# Designing a minibinder for ribosomal protein uS17

The target was bacterial uS17, an RNA-binding protein of the small ribosomal subunit. The site lay mostly across its beta strands and extended onto nearby loops, mixing nonpolar side chains with small polar and charged ones.

Target sequence: MEEQAVQKKKSKRSFVGIVTSDKMDKTIVVSVSTKKLHRLYKKYVTRVKKCKAHDETNSAHIGDRVRIVECRPLSREKCWRLAEIIEQAK

Starting binder, a helical design of 68 residues: GLSLADRMTRRLELIMQNVMNGRYQAAYDAGMALYPEFRRNGISDATSRRIIMMQIRWAMEEKAAAHQ

Backbone model:
Amino acid sequence: MEEQAVQKKKSKRSFVGIVTSDKMDKTIVVSVSTKKLHRLYKKYVTRVKKCKAHDETNSAHIGDRVRIVECRPLSREKCWRLAEIIEQAK
Amino acid sequence: GLSLADRMTRRLELIMQNVMNGRYQAAYDAGMALYPEFRRNGISDATSRRIIMMQIRWAMEEKAAAHQ
């Protein structure tokens, strides 16, 4: 994972998740879940990660399916930004 | 205390887990538990239904992709 110079800060991950909070100005909370097949138990284990993401225009609302991308930390807790609203809940 | 975001996250996790393991009624029941919380936060029942059904559909898509 790395940091390219100014011309390329592209060592970034993206996730798709569901907006679970839109109460904060220009900030959404997105819940990203992953599933893994546990080889020993032969069943899926779901893991959930909450990410705060920057939403400059307050475009995403609770329930929307969105893509977020990793970015430089905008605050102590915010190192993601809204990249795309994939599907709106309303 | 648990916020709407925390409760919603927990329920979305349960929905995904149950769908991935073929427990579709349990997934639906997990989503239905969000209605009172959505109402307390000013979210209409119509919007709440769409959120729950979108999550179930997404989980079913993920399950189908995992079997491809």
């Amino acid at each position: 994972m790395e940091e390219q110079a100014v011309q390329k800060k592209k060592s970034k991950r993206s996730f798709v998740g569901i907006v679970t909070s839109d109460k904060m100005d220009k900030t959404i909370v997105v819940s990203v879940s992953t599933k893994k097949l546990h080889r020993l138990y032969k069943k899926y284990v779901t893991r959930v990660k909450k990410c705060k993401a920057h939403d400059e225009t307050n475009s995403a609302h609770i329930g929307d399916r969105v893509r977020i991308v990793e970015c430089r930390p905008l605050s102590r807790e915010k190192c993601w930004r809204l990249a795309e609203i994939i599907e709106q809940a309303k | 205390g648990l916020s709407l975001a925390d409760r919603m996250t927990r329920r979305l996790e349960l929905i995904m887990q149950n769908v991935m393991n073929g427990r579709y009624q349990a997934a639906y029941d997990a989503g239905m538990a969000l209605y009172p919380e959505f109402r307390r936060n000013g979210i209409s029942d119509a919007t709440s239904r769409r959120i729950i059904m979108m999550q179930i559909r997404w989980a079913m898509e993920e399950k189908a992709a995992a079997h491809q």

The binder's first helix lay against target Ile18, Thr20, Ser31 and Val48, while its third helix reached target Arg65, Glu87 and Ala89. All structures here came from a model, and all effects on binding were predicted from them rather than measured. Each variant was made from the best design so far and compared with it.

1. The first variant paired M54D with A66M, both in the third helix. Met54 had rested against target Glu87, Gln88 and Ala89, while Ala66 only grazed target Tyr44. Predicted affinity fell. Met66 reached target Lys35 and Tyr44, but Asp54 put a negative charge beside target Glu87, which lost its salt bridge to binder Arg57. Repulsion probably outweighed the added packing.

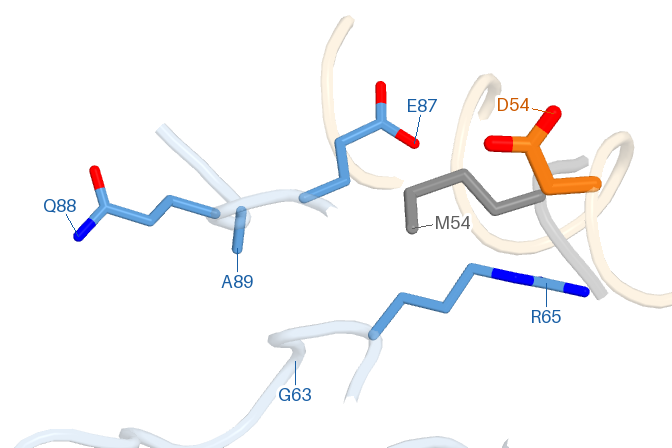
M54D near target Arg65, Glu87 and Ala89, with the old side chain in gray, the new one in orange and target residues in blue. Throughout, dashed lines are the polar contacts of just the one model drawn; the text follows the consensus of the predictions, so the two can differ.

2. I51L and E61I changed the same helix, where Ile51 sat against target Gly63 and Ala89, and Glu61 brushed target Arg65. The modelled interaction got much weaker. The binder could not be placed reliably, leaving no contacts to explain why. Leucine branches differently from isoleucine and may have fitted poorly, but either edit could have been responsible.

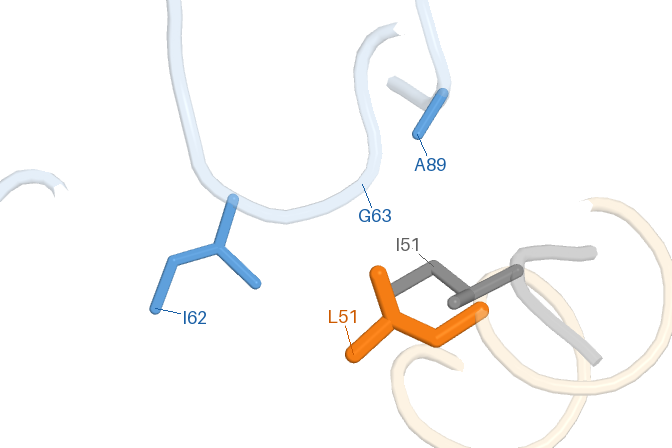
I51L beside target Ile62, Gly63 and Ala89.

3. Next came D45E and A66E, at opposite ends of the third helix. Asp45 had no lasting contact with the target, and Ala66 lay just within reach of target Tyr44. The pair was predicted to be advantageous, and both edits were carried forward. Glu66 formed a salt bridge with target Lys35, and binder Arg50 gained one with target Glu87. Since Glu45 still had no partner, Glu66 seemed the likelier contributor, although it was not tested alone.

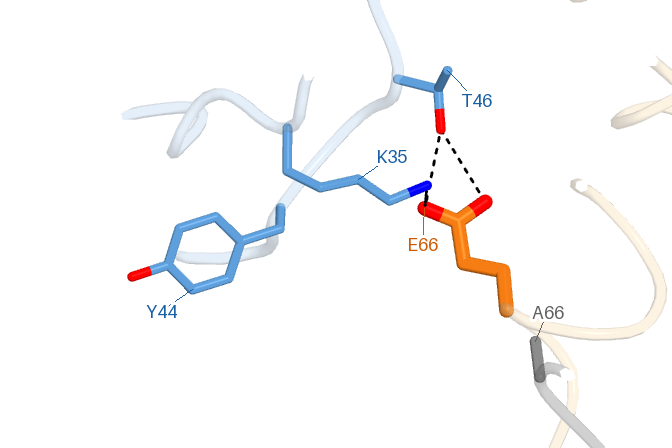
A66E with target Lys35, Tyr44 and Thr46.

4. R57K and E61M altered two charged residues in the third helix. Arg57 paired with target Glu87 while lying near the like-charged target Arg65, which now formed a salt bridge with binder Glu61. By the model, this variant was less likely to bind. Lys57 kept its bridge, Met61 made no lasting contact, and binder Trp58 lost its packing against target Ile18 and Ser33. That loosening next door may have been the cost.

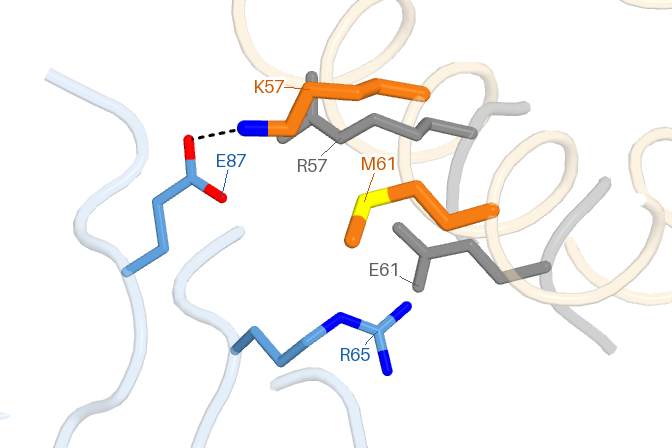
R57K and E61M with target Arg65 and Glu87.

5. In the first helix, E13I and M16K replaced residues lying against target Val48 and Thr46, respectively. Predicted affinity was lower. Ile13 still met Val48, while Lys16 traded the Thr46 contact for a hydrogen bond to target Ser33. One polar bond may not have repaid the packing lost here and elsewhere.

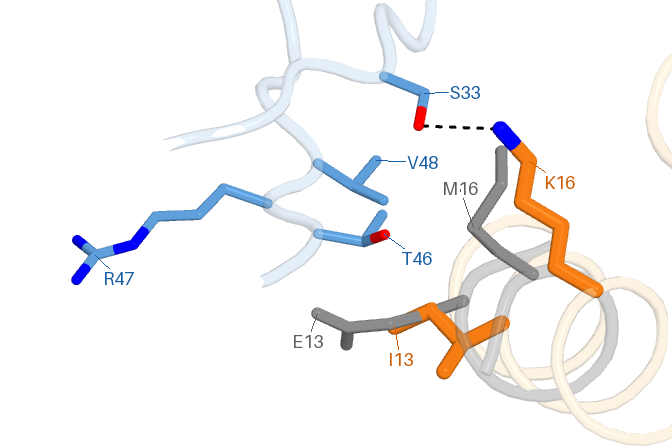
E13I and M16K among target Ser33, Thr46 and Val48.

6. G22D changed a loop glycine with no regular target contact, and M54R changed the methionine lying on target Glu87 and Ala89. Together they were predicted to be severely damaging, and no dependable binding arrangement emerged. Arginine might have paired with Glu87, but target Arg65 was also close. Taken with variant 1, this suggested that position 54 suited an uncharged side chain, though losing the glycine could also have strained the loop.

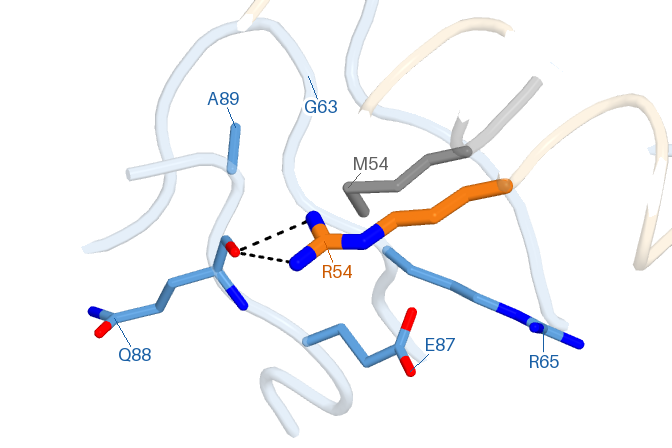
M54R near target Arg65, Glu87 and Ala89.

7. I51H was combined with E66K. In the third helix, Ile51 touched target Gly63 and Ala89, and Glu66 paired with target Lys35. Predicted affinity fell sharply, and the model could not settle on a placement. Plausibly, lysine repelled Lys35, histidine was too polar for the isoleucine's spot, or both.

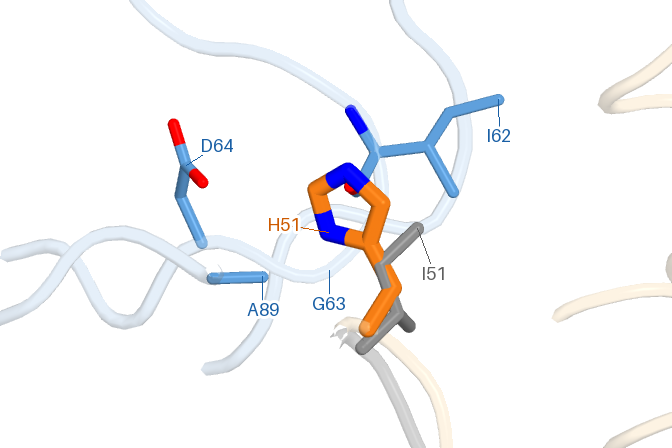
I51H with target Ile62, Gly63, Asp64 and Ala89.

8. T9D and W58Y edited the first and third helices together. Thr9 hydrogen-bonded to target Ser31 and lay against Val48 and Lys50, while Trp58 covered target Ile18, Ser33 and Arg65. The model rated this variant far less likely to bind and gave no trustworthy complex. Burying a charged aspartate beside Val48 could have been costly, but this variant alone could not separate the edits.

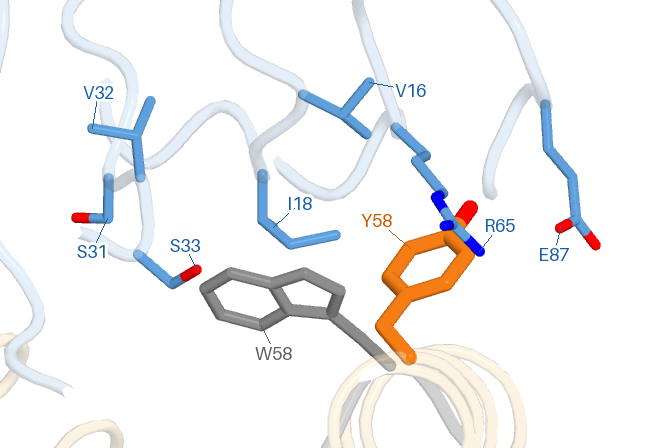
W58Y, with the variant laid onto the earlier design's pose, near target Ile18, Ser33 and Arg65.

9. E13F came with R50I. In the first helix, Glu13 touched target Val48; in the third, Arg50 bridged to target Glu87 and hydrogen-bonded to the backbone of Gln88 and Ala89. The modelled interaction became far weaker, with the binder's position left uncertain. An isoleucine side chain could make none of those polar bonds, and phenylalanine may have been too bulky at position 13.

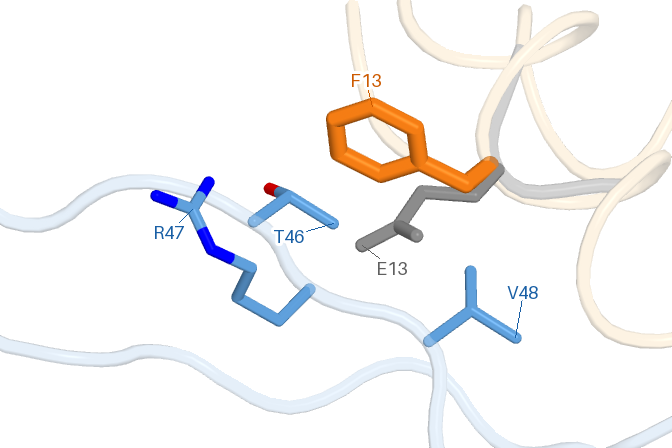
E13F, with the variant overlaid on the earlier design's pose, beside target Thr46, Arg47 and Val48.

10. A5E and T9V lay a turn apart in the first helix, where Ala5 touched target Thr20 and Thr9 hydrogen-bonded to target Ser31. Predicted affinity was much lower. Glu5 gained a salt bridge to target Lys50, and Val9 stayed against target Val48 and Lys50, but the Ser31 bond disappeared. Valine has nearly threonine's shape, so the missing hydroxyl was the leading suspect.

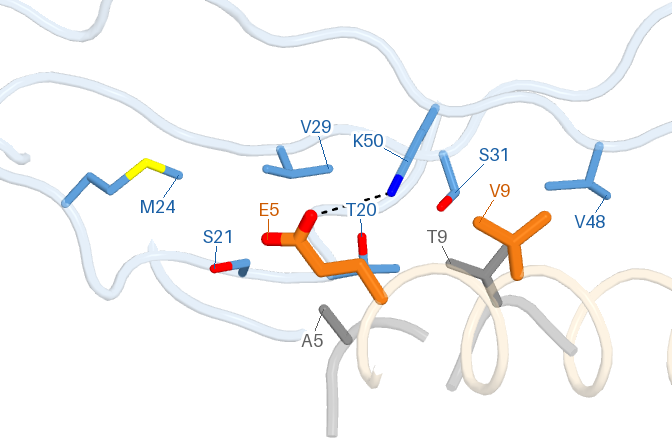
T9V and A5E with target Thr20, Ser31, Val48 and Lys50.

11. M16H and R50K replaced the methionine on target Thr46 and the arginine bonded to target Glu87, Gln88 and Ala89. The combination was predicted to be damaging. His16 still touched Thr46, while Lys50 retained only its packing on Ala89. Lysine probably could not reproduce the contacts of arginine's broad tip, though the histidine may have shared the blame.

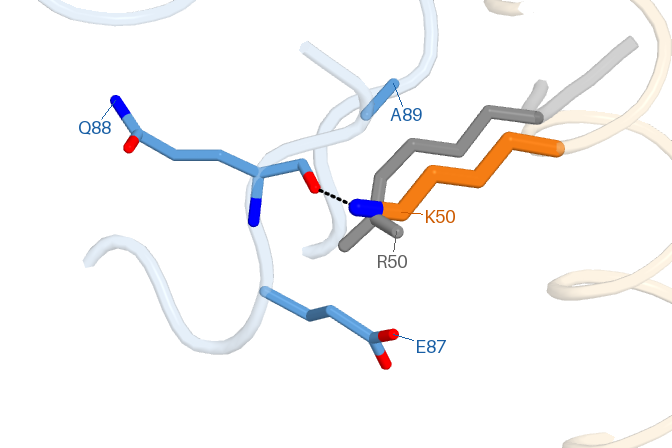
R50K beside target Glu87, Gln88 and Ala89.

12. A5E and W58Y were then tried together. Ala5 lay against target Thr20, and Trp58 against target Ile18, Ser33 and Arg65. Predicted affinity rose, making this the best design so far. Glu5 formed a salt bridge with target Lys50 and also reached Ser21 and Val29. Tyr58 kept the tryptophan's contacts, added target Val16 and Gly17, and hydrogen-bonded to the backbone of Val16 and Ser33. Either set of gains could have helped. Both edits had earlier fared badly alongside a replacement of binder Thr9, which pointed to those replacements as the problem in variants 8 and 10.

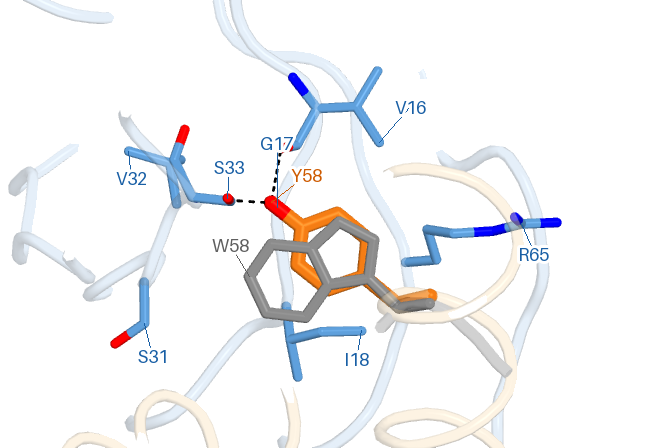
W58Y among target Val16, Gly17, Ile18, Ser33 and Arg65.

13. Q17Y and M20W put aromatic rings near the end of the first helix. Gln17 had hydrogen-bonded to the backbone of target Thr46, and Met20 had skimmed target Lys35 and Thr46. The modelled interaction weakened greatly. Neither ring found a stable contact, and binder Leu12 came away from target Ser31 and Val48. The pair apparently gave up a hydrogen bond and disturbed how the helix sat.

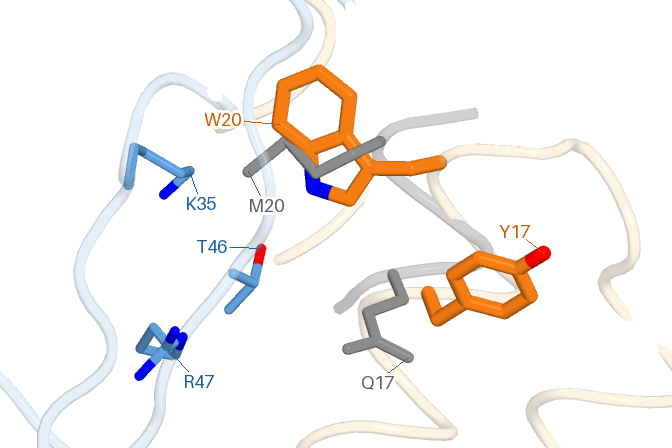
M20W and Q17Y near target Lys35, Thr46 and Arg47.

14. M8L and L12W changed the first helix's nonpolar face, where Met8 met target Thr20 and Ile62, and Leu12 met target Ile18, Ser31 and Val48. This variant was much less likely to bind, by the model. Leu8 kept only Thr20, Trp12 lay on Ile18 and Thr20, and binder Glu13 lost a hydrogen bond to the backbone of Val48. The large ring may have displaced the helix.

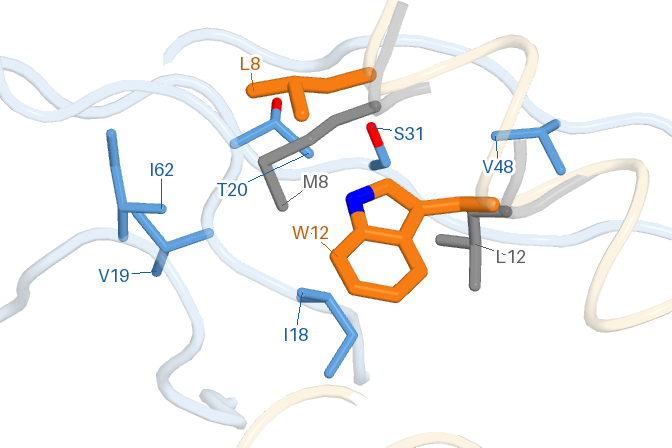
L12W and M8L with target Ile18, Thr20, Ser31, Val48 and Ile62.

15. E13H was paired with R57K. Glu13 lay along target Arg47 and Val48 and bonded to the latter's backbone, while Arg57 bridged to target Glu87. Predicted affinity dropped steeply. Lys57 preserved the salt bridge, but His13 made only glancing contact with target Thr46 and Val48. The lost backbone bond was a plausible cause, although R57K had also been part of an earlier setback.

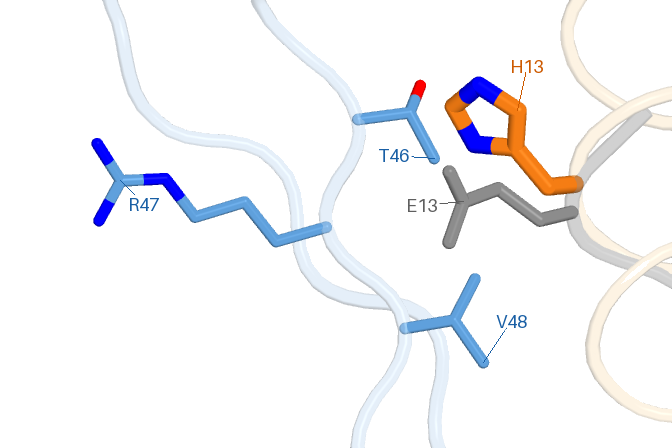
E13H beside target Thr46, Arg47 and Val48.

16. R7L and E61L introduced a leucine into each contacting helix. Arg7 had no persistent target contact, whereas Glu61 formed a salt bridge with target Arg65. The modelled interaction got stronger, and both edits were kept. Leu7 had no partner either, Leu61 only brushed Arg65, and binder Arg57 gained packing against target Glu87. These contacts did not readily explain the gain, but the Glu61 bridge was evidently dispensable here.

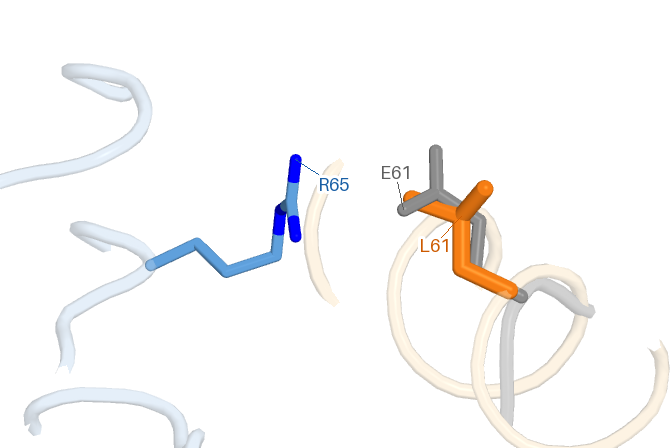
E61L next to target Arg65.

17. M8F and E13I returned to the first helix, where Met8 touched target Thr20 and Ile62, and Glu13 held the backbone of target Val48. The edits were predicted to be highly damaging. Phe8 added contacts with target Ile18 and Gly63, and Ile13 lay on target Thr46 and Val48 without the hydrogen bond. Meanwhile, binder Leu12 lost target Ser31 and Val48, and binder Met16 lost target Ser33. The new packing seemed to come at the expense of the helix's overall fit.

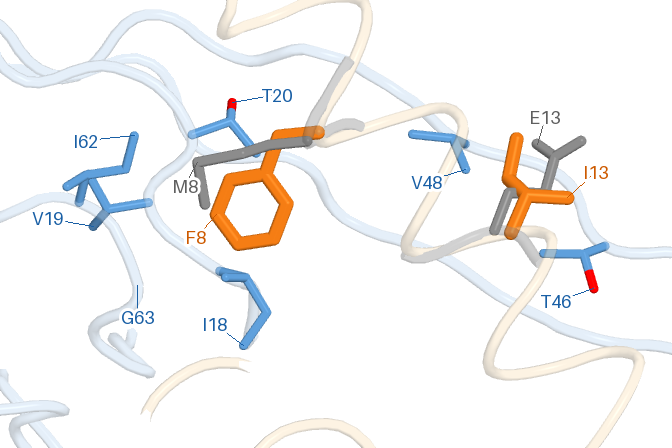
M8F and E13I with target Ile18, Thr20, Thr46, Val48 and Ile62.

The best design overall was variant 16, carrying A5E, R7L, D45E, W58Y, E61L and A66E. Its predicted affinity was far higher than the starting design's, and its interface was modelled with confidence.

Final sequence: GLSLEDLMTRRLELIMQNVMNGRYQAAYDAGMALYPEFRRNGISEATSRRIIMMQIRYAMLEKAAEHQ

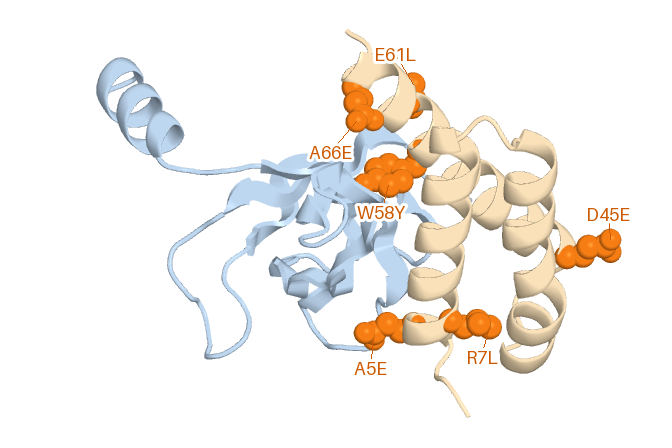
The final complex, with the target in pale blue, the binder in pale orange and side chains that differ from the start as orange spheres.

Because edits came in pairs, what this target wants at any one position remains an inference. Along the binder's first helix, the predictions favored nonaromatic, nonpolar side chains (Met8, Leu12 and Met16) over target Ile62, Ile18, Val48 and Thr46. Hydrogen bonds ran alongside them, from Thr9 to target Ser31 and from Glu13 and Gln17 to the target backbone. The case for keeping Thr9 was the clearest.

On the third helix, the predictions favored Arg50 by target Ala89, nonpolar Ile51 and Met54, Arg57 against target Glu87, and a Tyr58 that both packed and bonded to the target backbone. At the edges, they favored acidic residues facing lysines: binder Glu5 and Asp6 for target Lys50, and binder Glu66 for target Lys35.

By the same predictions, the changes to avoid were replacing binder Thr9, Glu13 or Ile51, putting a charge at position 54, swapping out the arginines at 50 and 57, and crowding the first helix with aromatic rings.